The target is a CSD domain-containing protein from Actinomycetota.

Target sequence: MPTGRVKWYDAEKGFGFLSQEEGEDVYVRSSALPSGVEGLKAGQRVEFGVAAGRRGPQALSLKLIDPPPSLAKSRREAERPEHKHTPDELHGMVSDMITLLEDTVQPELRKGRYPDRKVARRVSEVVKAVARELDA

Starting minibinder sequence: SSMKYTKKEIAMVVIDLFDEVFAKAGGGTEEYEEIADEKLDEFLEIQSEDELNDFFNDFMERYLANGGKFTPEELLDMFLELVEKHKELAQ

A model of the two together, with the target as the first chain:
Amino acid sequence: MPTGRVKWYDAEKGFGFLSQEEGEDVYVRSSALPSGVEGLKAGQRVEFGVAAGRRGPQALSLKLIDPPPSLAKSRREAERPEHKHTPDELHGMVSDMITLLEDTVQPELRKGRYPDRKVARRVSEVVKAVARELDA
Amino acid sequence: SSMKYTKKEIAMVVIDLFDEVFAKAGGGTEEYEEIADEKLDEFLEIQSEDELNDFFNDFMERYLANGGKFTPEELLDMFLELVEKHKELAQ
């Protein structure tokens, strides 16, 4: 499978482009991102499948490649597990998520109403944080 | 989120969005495809990169606001409307 680097990615619009050492830039749609990855950062190394699009190559599926060990950063990353939180900390995060959903979202939904926009944003941030840990 | 895109990048994204809509329609979209390609190529030729970016931001805003839920005719109609709007704004 080809490899390259993220040229840029626009998370709001859901697309971006990859650069290759040899070949044209490759279009990447949000649907090609790995599960749990909401965006890409310029310079990230990636492995991807390529399909011929009508106006150029398009990524079919994308995997982030861990960078080669740099002297300082790779040592720290190699010693740390994927998770940013211990199981006990994650348990607390999940408990907080459940409580927040039950206290601030479900009551409004039972009344046939959407939660307030600020409440919904706060809840969404908590749910996303838990999801990132579970996907790690 | 106010990135500047090249003409080639804009063309690739716009056509990809059309292709996704055409694929969901399951066939019978060749005439819409030809019109979209032809009109896009014409528009790319006459507009500056800055003007194309203004168009593209407008197009994407409308596409995403509708959740990408278009028939081929609806997407083509919206595209053509925005092409004409942005041609007039450029003059």

All structures and binding effects described here come from computation rather than measurement.

## Mutant 1: V13A

The V13A swap leaves the prediction about level with the starting design. In the binder's first helix, Val13 rests against the target's Phe15, Phe17 and Tyr27, whereas alanine reaches only Phe15. New contacts elsewhere, including those of binder Tyr5 and Phe56 with target Lys13, may compensate. The starting design remains the running best.

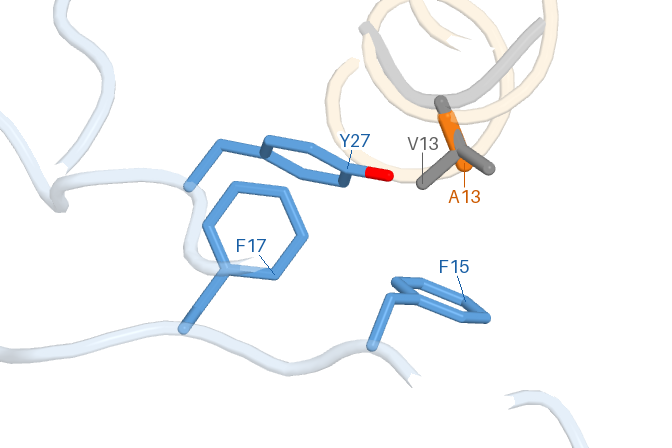
V13A beside target Phe15, Phe17 and Tyr27, with the old side chain gray, the new one orange and target residues blue. These views use one predicted model apiece and draw its polar contacts as dashes; the text follows the consensus of the predictions, so the two can differ.

## Mutant 2: M12Y and E33Y

Together, M12Y and E33Y make little predicted difference, and neither is kept. Tyr12 retains methionine's contacts with target Phe17, Arg55 and Gly56, adds Tyr27 and Pro57, and hydrogen-bonds to the target backbone. In the second helix, Tyr33 settles against target Arg54, which exchanges its salt bridge to binder Asp37 for one to Glu30. A broader contact surface need not mean a better design.

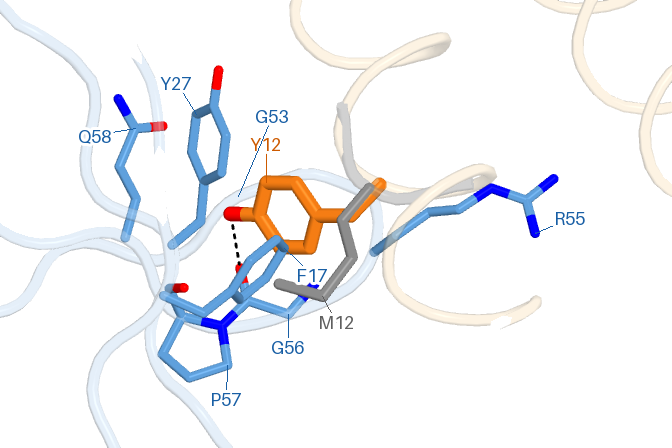
M12Y, with the old binder laid onto the new pose, near target Phe17, Tyr27, Arg55, Gly56 and Pro57.

## Mutant 3: D16A

D16A comes out ahead in the prediction and becomes the running best. This first-helix position gives up a hydrogen bond to target Tyr27 and a salt bridge to Arg29, keeping only its packing against Tyr27. A carboxylate must shed water to enter an interface, and here that cost may exceed what its polar bonds repay.

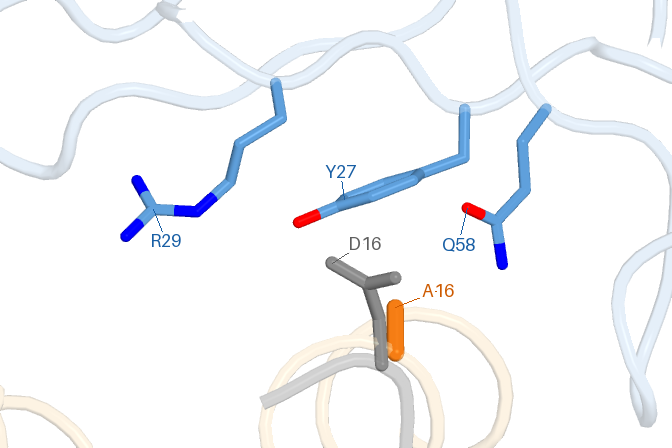
D16A with target Tyr27, Arg29 and Gln58.

## Mutant 4: M3F

M3F is predicted to stabilize the complex and joins D16A in the running best. From the binder's N-terminal loop, methionine touches only target Trp8, while phenylalanine lies along Trp8, Tyr9 and Asp10. The flat, rigid ring probably covers this strand more effectively. Binder Asn57 also gains a hydrogen bond to target Lys13.

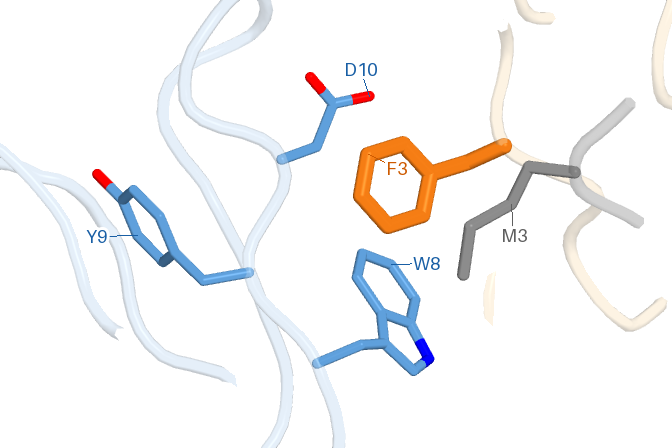
M3F with target Trp8, Tyr9 and Asp10.

## Mutant 5: D19E

With D19E, the prediction is essentially unchanged, so the first helix keeps Asp19. The longer glutamate trades a salt bridge to target Arg54 for hydrogen bonds to that residue's backbone and to Gln58. Binder Glu33 pairs with Arg54 instead, and the gains and losses seem to cancel.

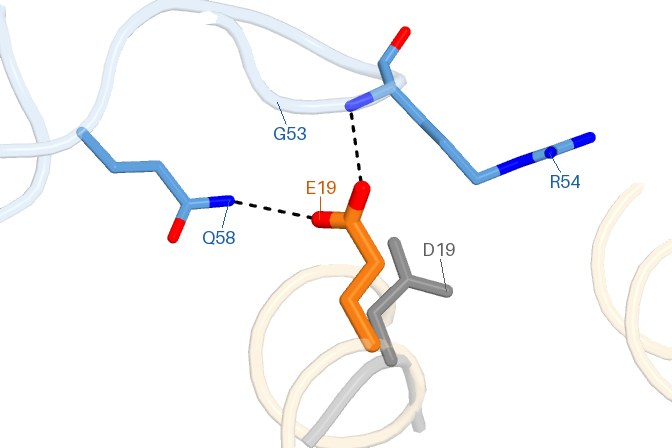
D19E with target Gly53, Arg54 and Gln58.

## Mutant 6: N57Y

The N57Y mutant comes out behind in the prediction and is set aside. In the binder's third helix, asparagine's hydrogen bond to target Lys13 gives way to simple packing by tyrosine. A compact polar partner may suit the lysine's charged tip better than a ring does here.

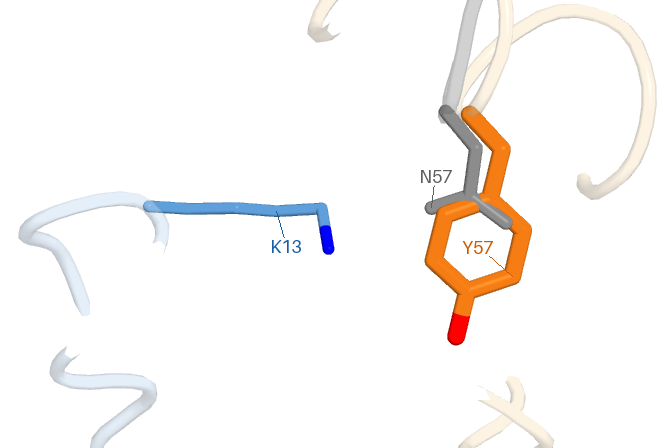
N57Y with target Lys13.

## Mutant 7: L64D

L64D is predicted to destabilize the complex, and leucine stays. Leu64, further along the third helix, leans on target Lys13. Aspartate hardly reaches it, and binder Asn57 loses its hydrogen bond to the same lysine. An opposite charge that forms no salt bridge is apparently a poor substitute for nonpolar contact.

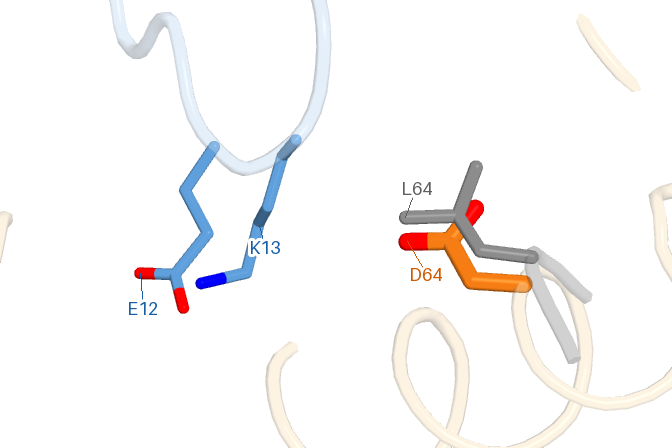
L64D with target Glu12 and Lys13.

## Mutant 8: F56V

F56V roughly ties with the running best in the prediction and is not adopted. Phe56, in the third helix, meets target Phe15, whereas valine makes no lasting contact with the target. The ring pairing appears dispensable, though new contacts with target Lys13, Arg54 and Arg55 may mask its loss.

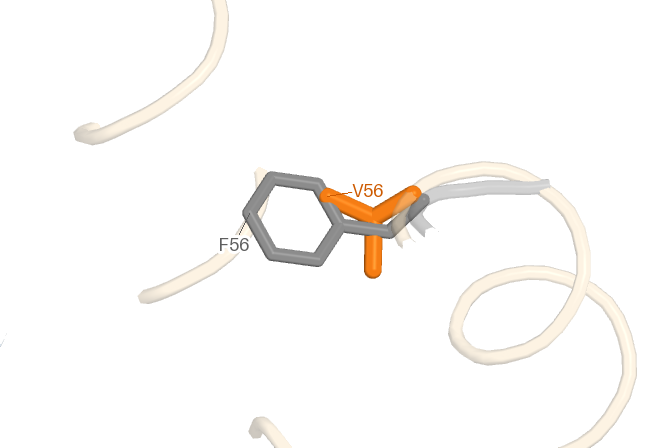
F56V, with the old binder laid onto the new pose and no target residue near enough to draw.

## Mutant 9: A16D and E33Y

Combining A16D with E33Y puts the design behind in the prediction, and both are dropped. Asp16 recovers its bonds to target Tyr27 and Arg29, while binder Leu17 loses contact with Arg29. Tyr33 lies against target Arg54, which glutamate only grazed. The earlier D16A result makes aspartate the likelier cause, although this pair cannot separate the two.

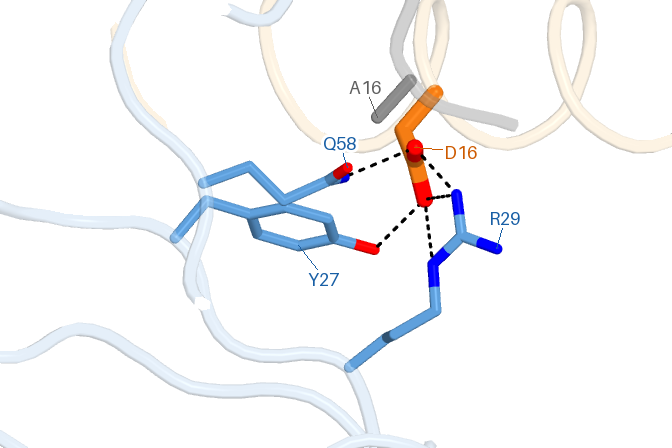
A16D with target Tyr27, Arg29 and Gln58.

## Mutant 10: I15W and E33Q

The pair I15W and E33Q is predicted to destabilize the complex and is discarded. In the first helix, tryptophan touches target Arg54 and Arg55 as isoleucine did, and Gln33 only brushes Arg54, like the glutamate before it. Binder Asp19, however, loses its packing and salt bridge with Arg54. The bulky indole may disturb that arginine, but neither swap is tested alone.

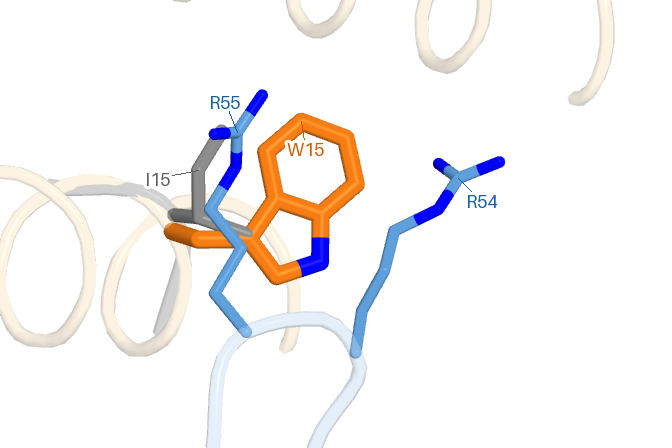
I15W with target Arg54 and Arg55.

## Mutant 11: E9W and N57D

With E9W and N57D, the design comes out far behind in the prediction, and neither swap is retained. The binder cannot be placed reliably, so its new contacts are unknown. Glu9, in the first helix, had formed a salt bridge to target Lys7 and a hydrogen bond to Trp8, while Asn57 had bonded to Lys13. Replacing that glutamate with a large ring plausibly disrupts the fit, but N57D may contribute.

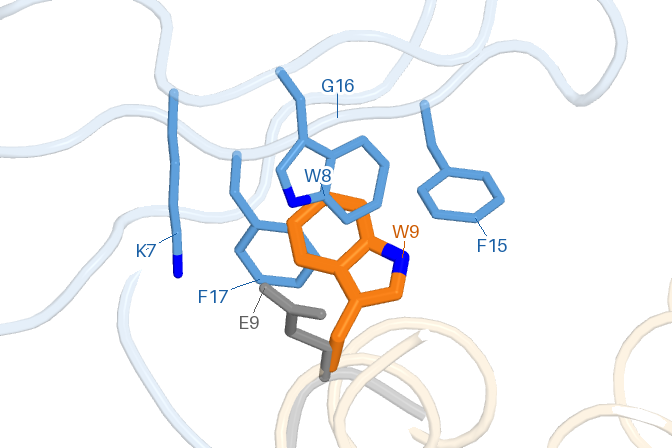
E9W laid onto the earlier design's pose, near target Lys7, Trp8, Phe15 and Phe17.

## Mutant 12: F56Y

F56Y is predicted to destabilize the complex greatly, so Phe56 remains. No dependable bound arrangement emerges, although the swap merely adds a hydroxyl to the ring that met target Phe15. Since valine is tolerated here, crowding or burial of the polar group is a likelier explanation than loss of the ring contact.

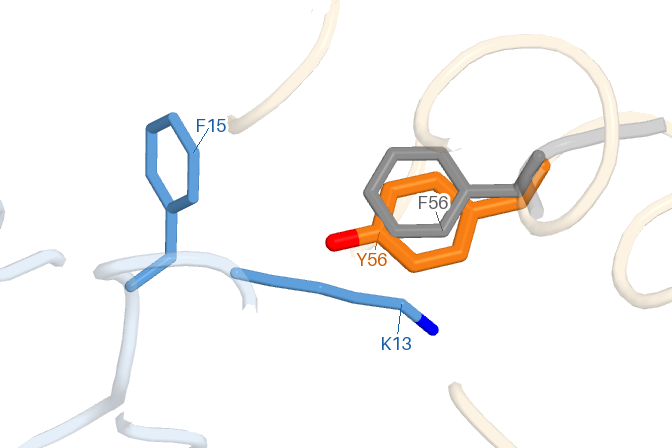
F56Y with target Lys13 and Phe15.

## Mutant 13: K69E

The charge reversal K69E has no appreciable predicted effect and is not carried forward. Neither side chain at this binder loop position steadily engages the target, which probably explains the indifference.

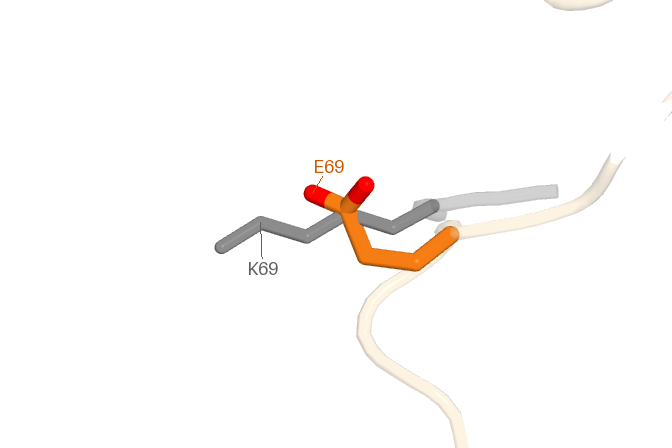
K69E, with no target residue near enough to draw.

## Mutant 14: F3N

In the prediction, F3N falls behind the running best, which keeps phenylalanine. Asparagine loses the ring's contacts with target Trp8, Tyr9 and Asp10 and finds no steady replacement. Together with M3F, this suggests that the position rewards a broad nonpolar surface.

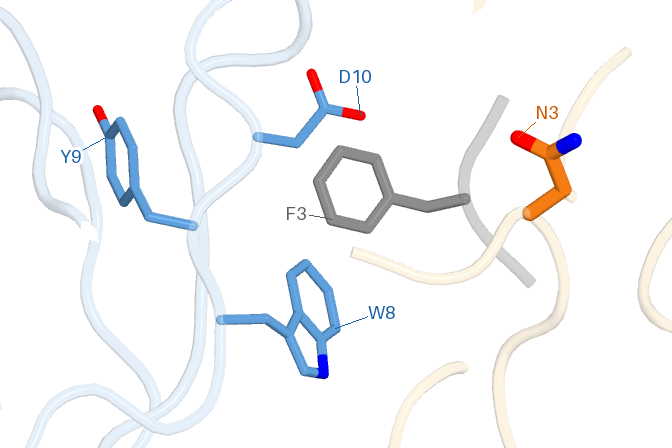
F3N with target Trp8, Tyr9 and Asp10.

## Mutant 15: D37Q

For D37Q, the prediction is a destabilized complex, and the swap is rejected. Asp37, in the second helix, forms salt bridges with target Arg54 and Arg55, while neutral glutamine scarcely meets either. Negative charge appears to matter opposite this basic loop.

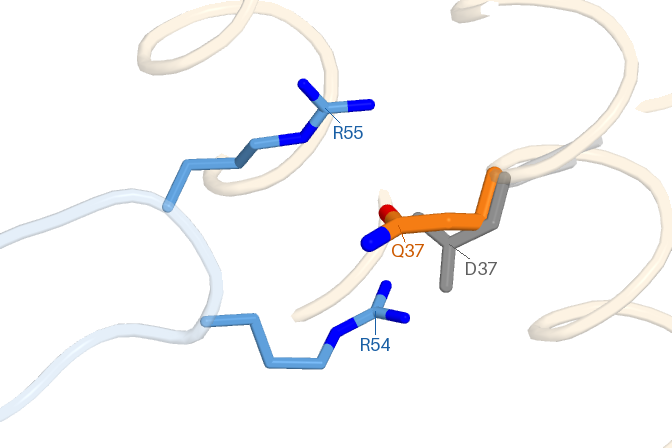
D37Q with target Arg54 and Arg55.

## Mutant 16: V13A and E33Y

V13A and E33Y together come out ahead in the prediction, and both enter the running best. Ala13 keeps contact with target Phe15 and Tyr27 but releases Phe17, and Tyr33 turns a glancing contact with target Arg54 into packing. Binder Tyr5 gains a hydrogen bond to target Lys13, and binder Asp19 bonds to the target's Gln58 and Arg54 backbone.

A small resettling of the interface may be responsible. V13A alone was neutral in the starting design, and E33Y brought no gain with other partners, so neither can take sole credit.

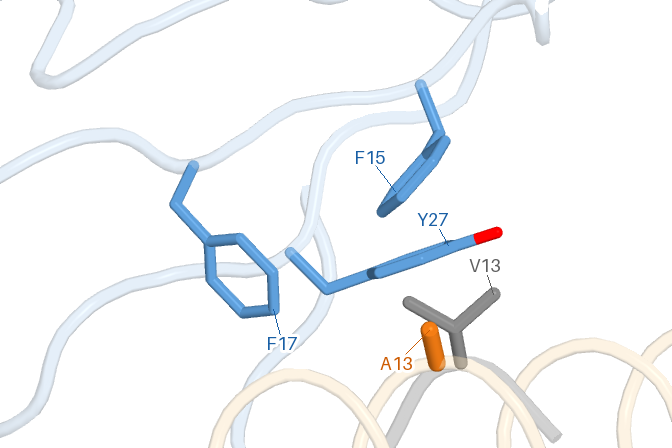
V13A with target Phe15, Phe17 and Tyr27.

## What the target asks of a binder

The best design overall carries M3F, V13A, D16A and E33Y. It comes out far ahead of the start in the prediction, with a confidently modelled interface.

Final sequence: SSFKYTKKEIAMAVIALFDEVFAKAGGGTEEYYEIADEKLDEFLEIQSEDELNDFFNDFMERYLANGGKFTPEELLDMFLELVEKHKELAQ

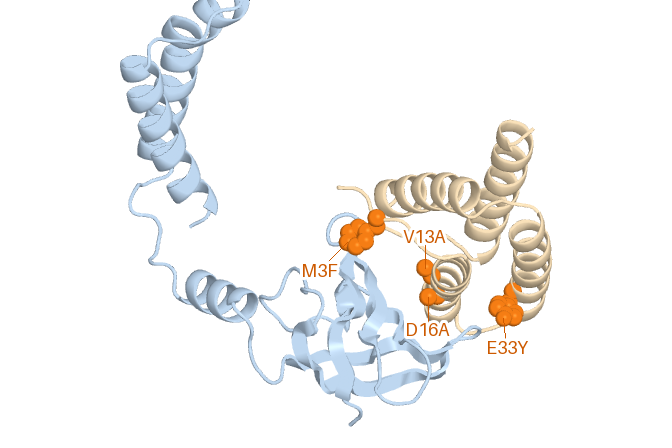
The whole final complex, with the target pale blue, the binder pale orange and side chains that differ from the start as orange spheres.

Over the target's aromatic strands, the predictions favor nonpolar side chains of suitable size. Binder Phe3 covers target Trp8 through Asp10, supported by binder Tyr5, and Met12 meets target Phe17. Alanine is preferred to aspartate at binder position 16, facing target Tyr27, and also serves at 13 when accompanied by Tyr33.

Around the target's basic residues, the favored design combines acids with packing. Binder Glu9 pairs with target Lys7, Glu20 with Arg29, Glu30 with Arg54, and Asp37 and Asp41 with Arg55, while binder Ile15 and Tyr33 lie against the arginine loop. Of the residues tried, binder Asn57 and Leu64 suit target Lys13 best.

The predictions argue against a small polar residue at binder position 3, a neutral amide at 37, aspartate at 16 or 64, and tyrosine at 57 or especially 56. Tryptophan at 9 or 15 is also suspect, though each is seen only alongside another swap.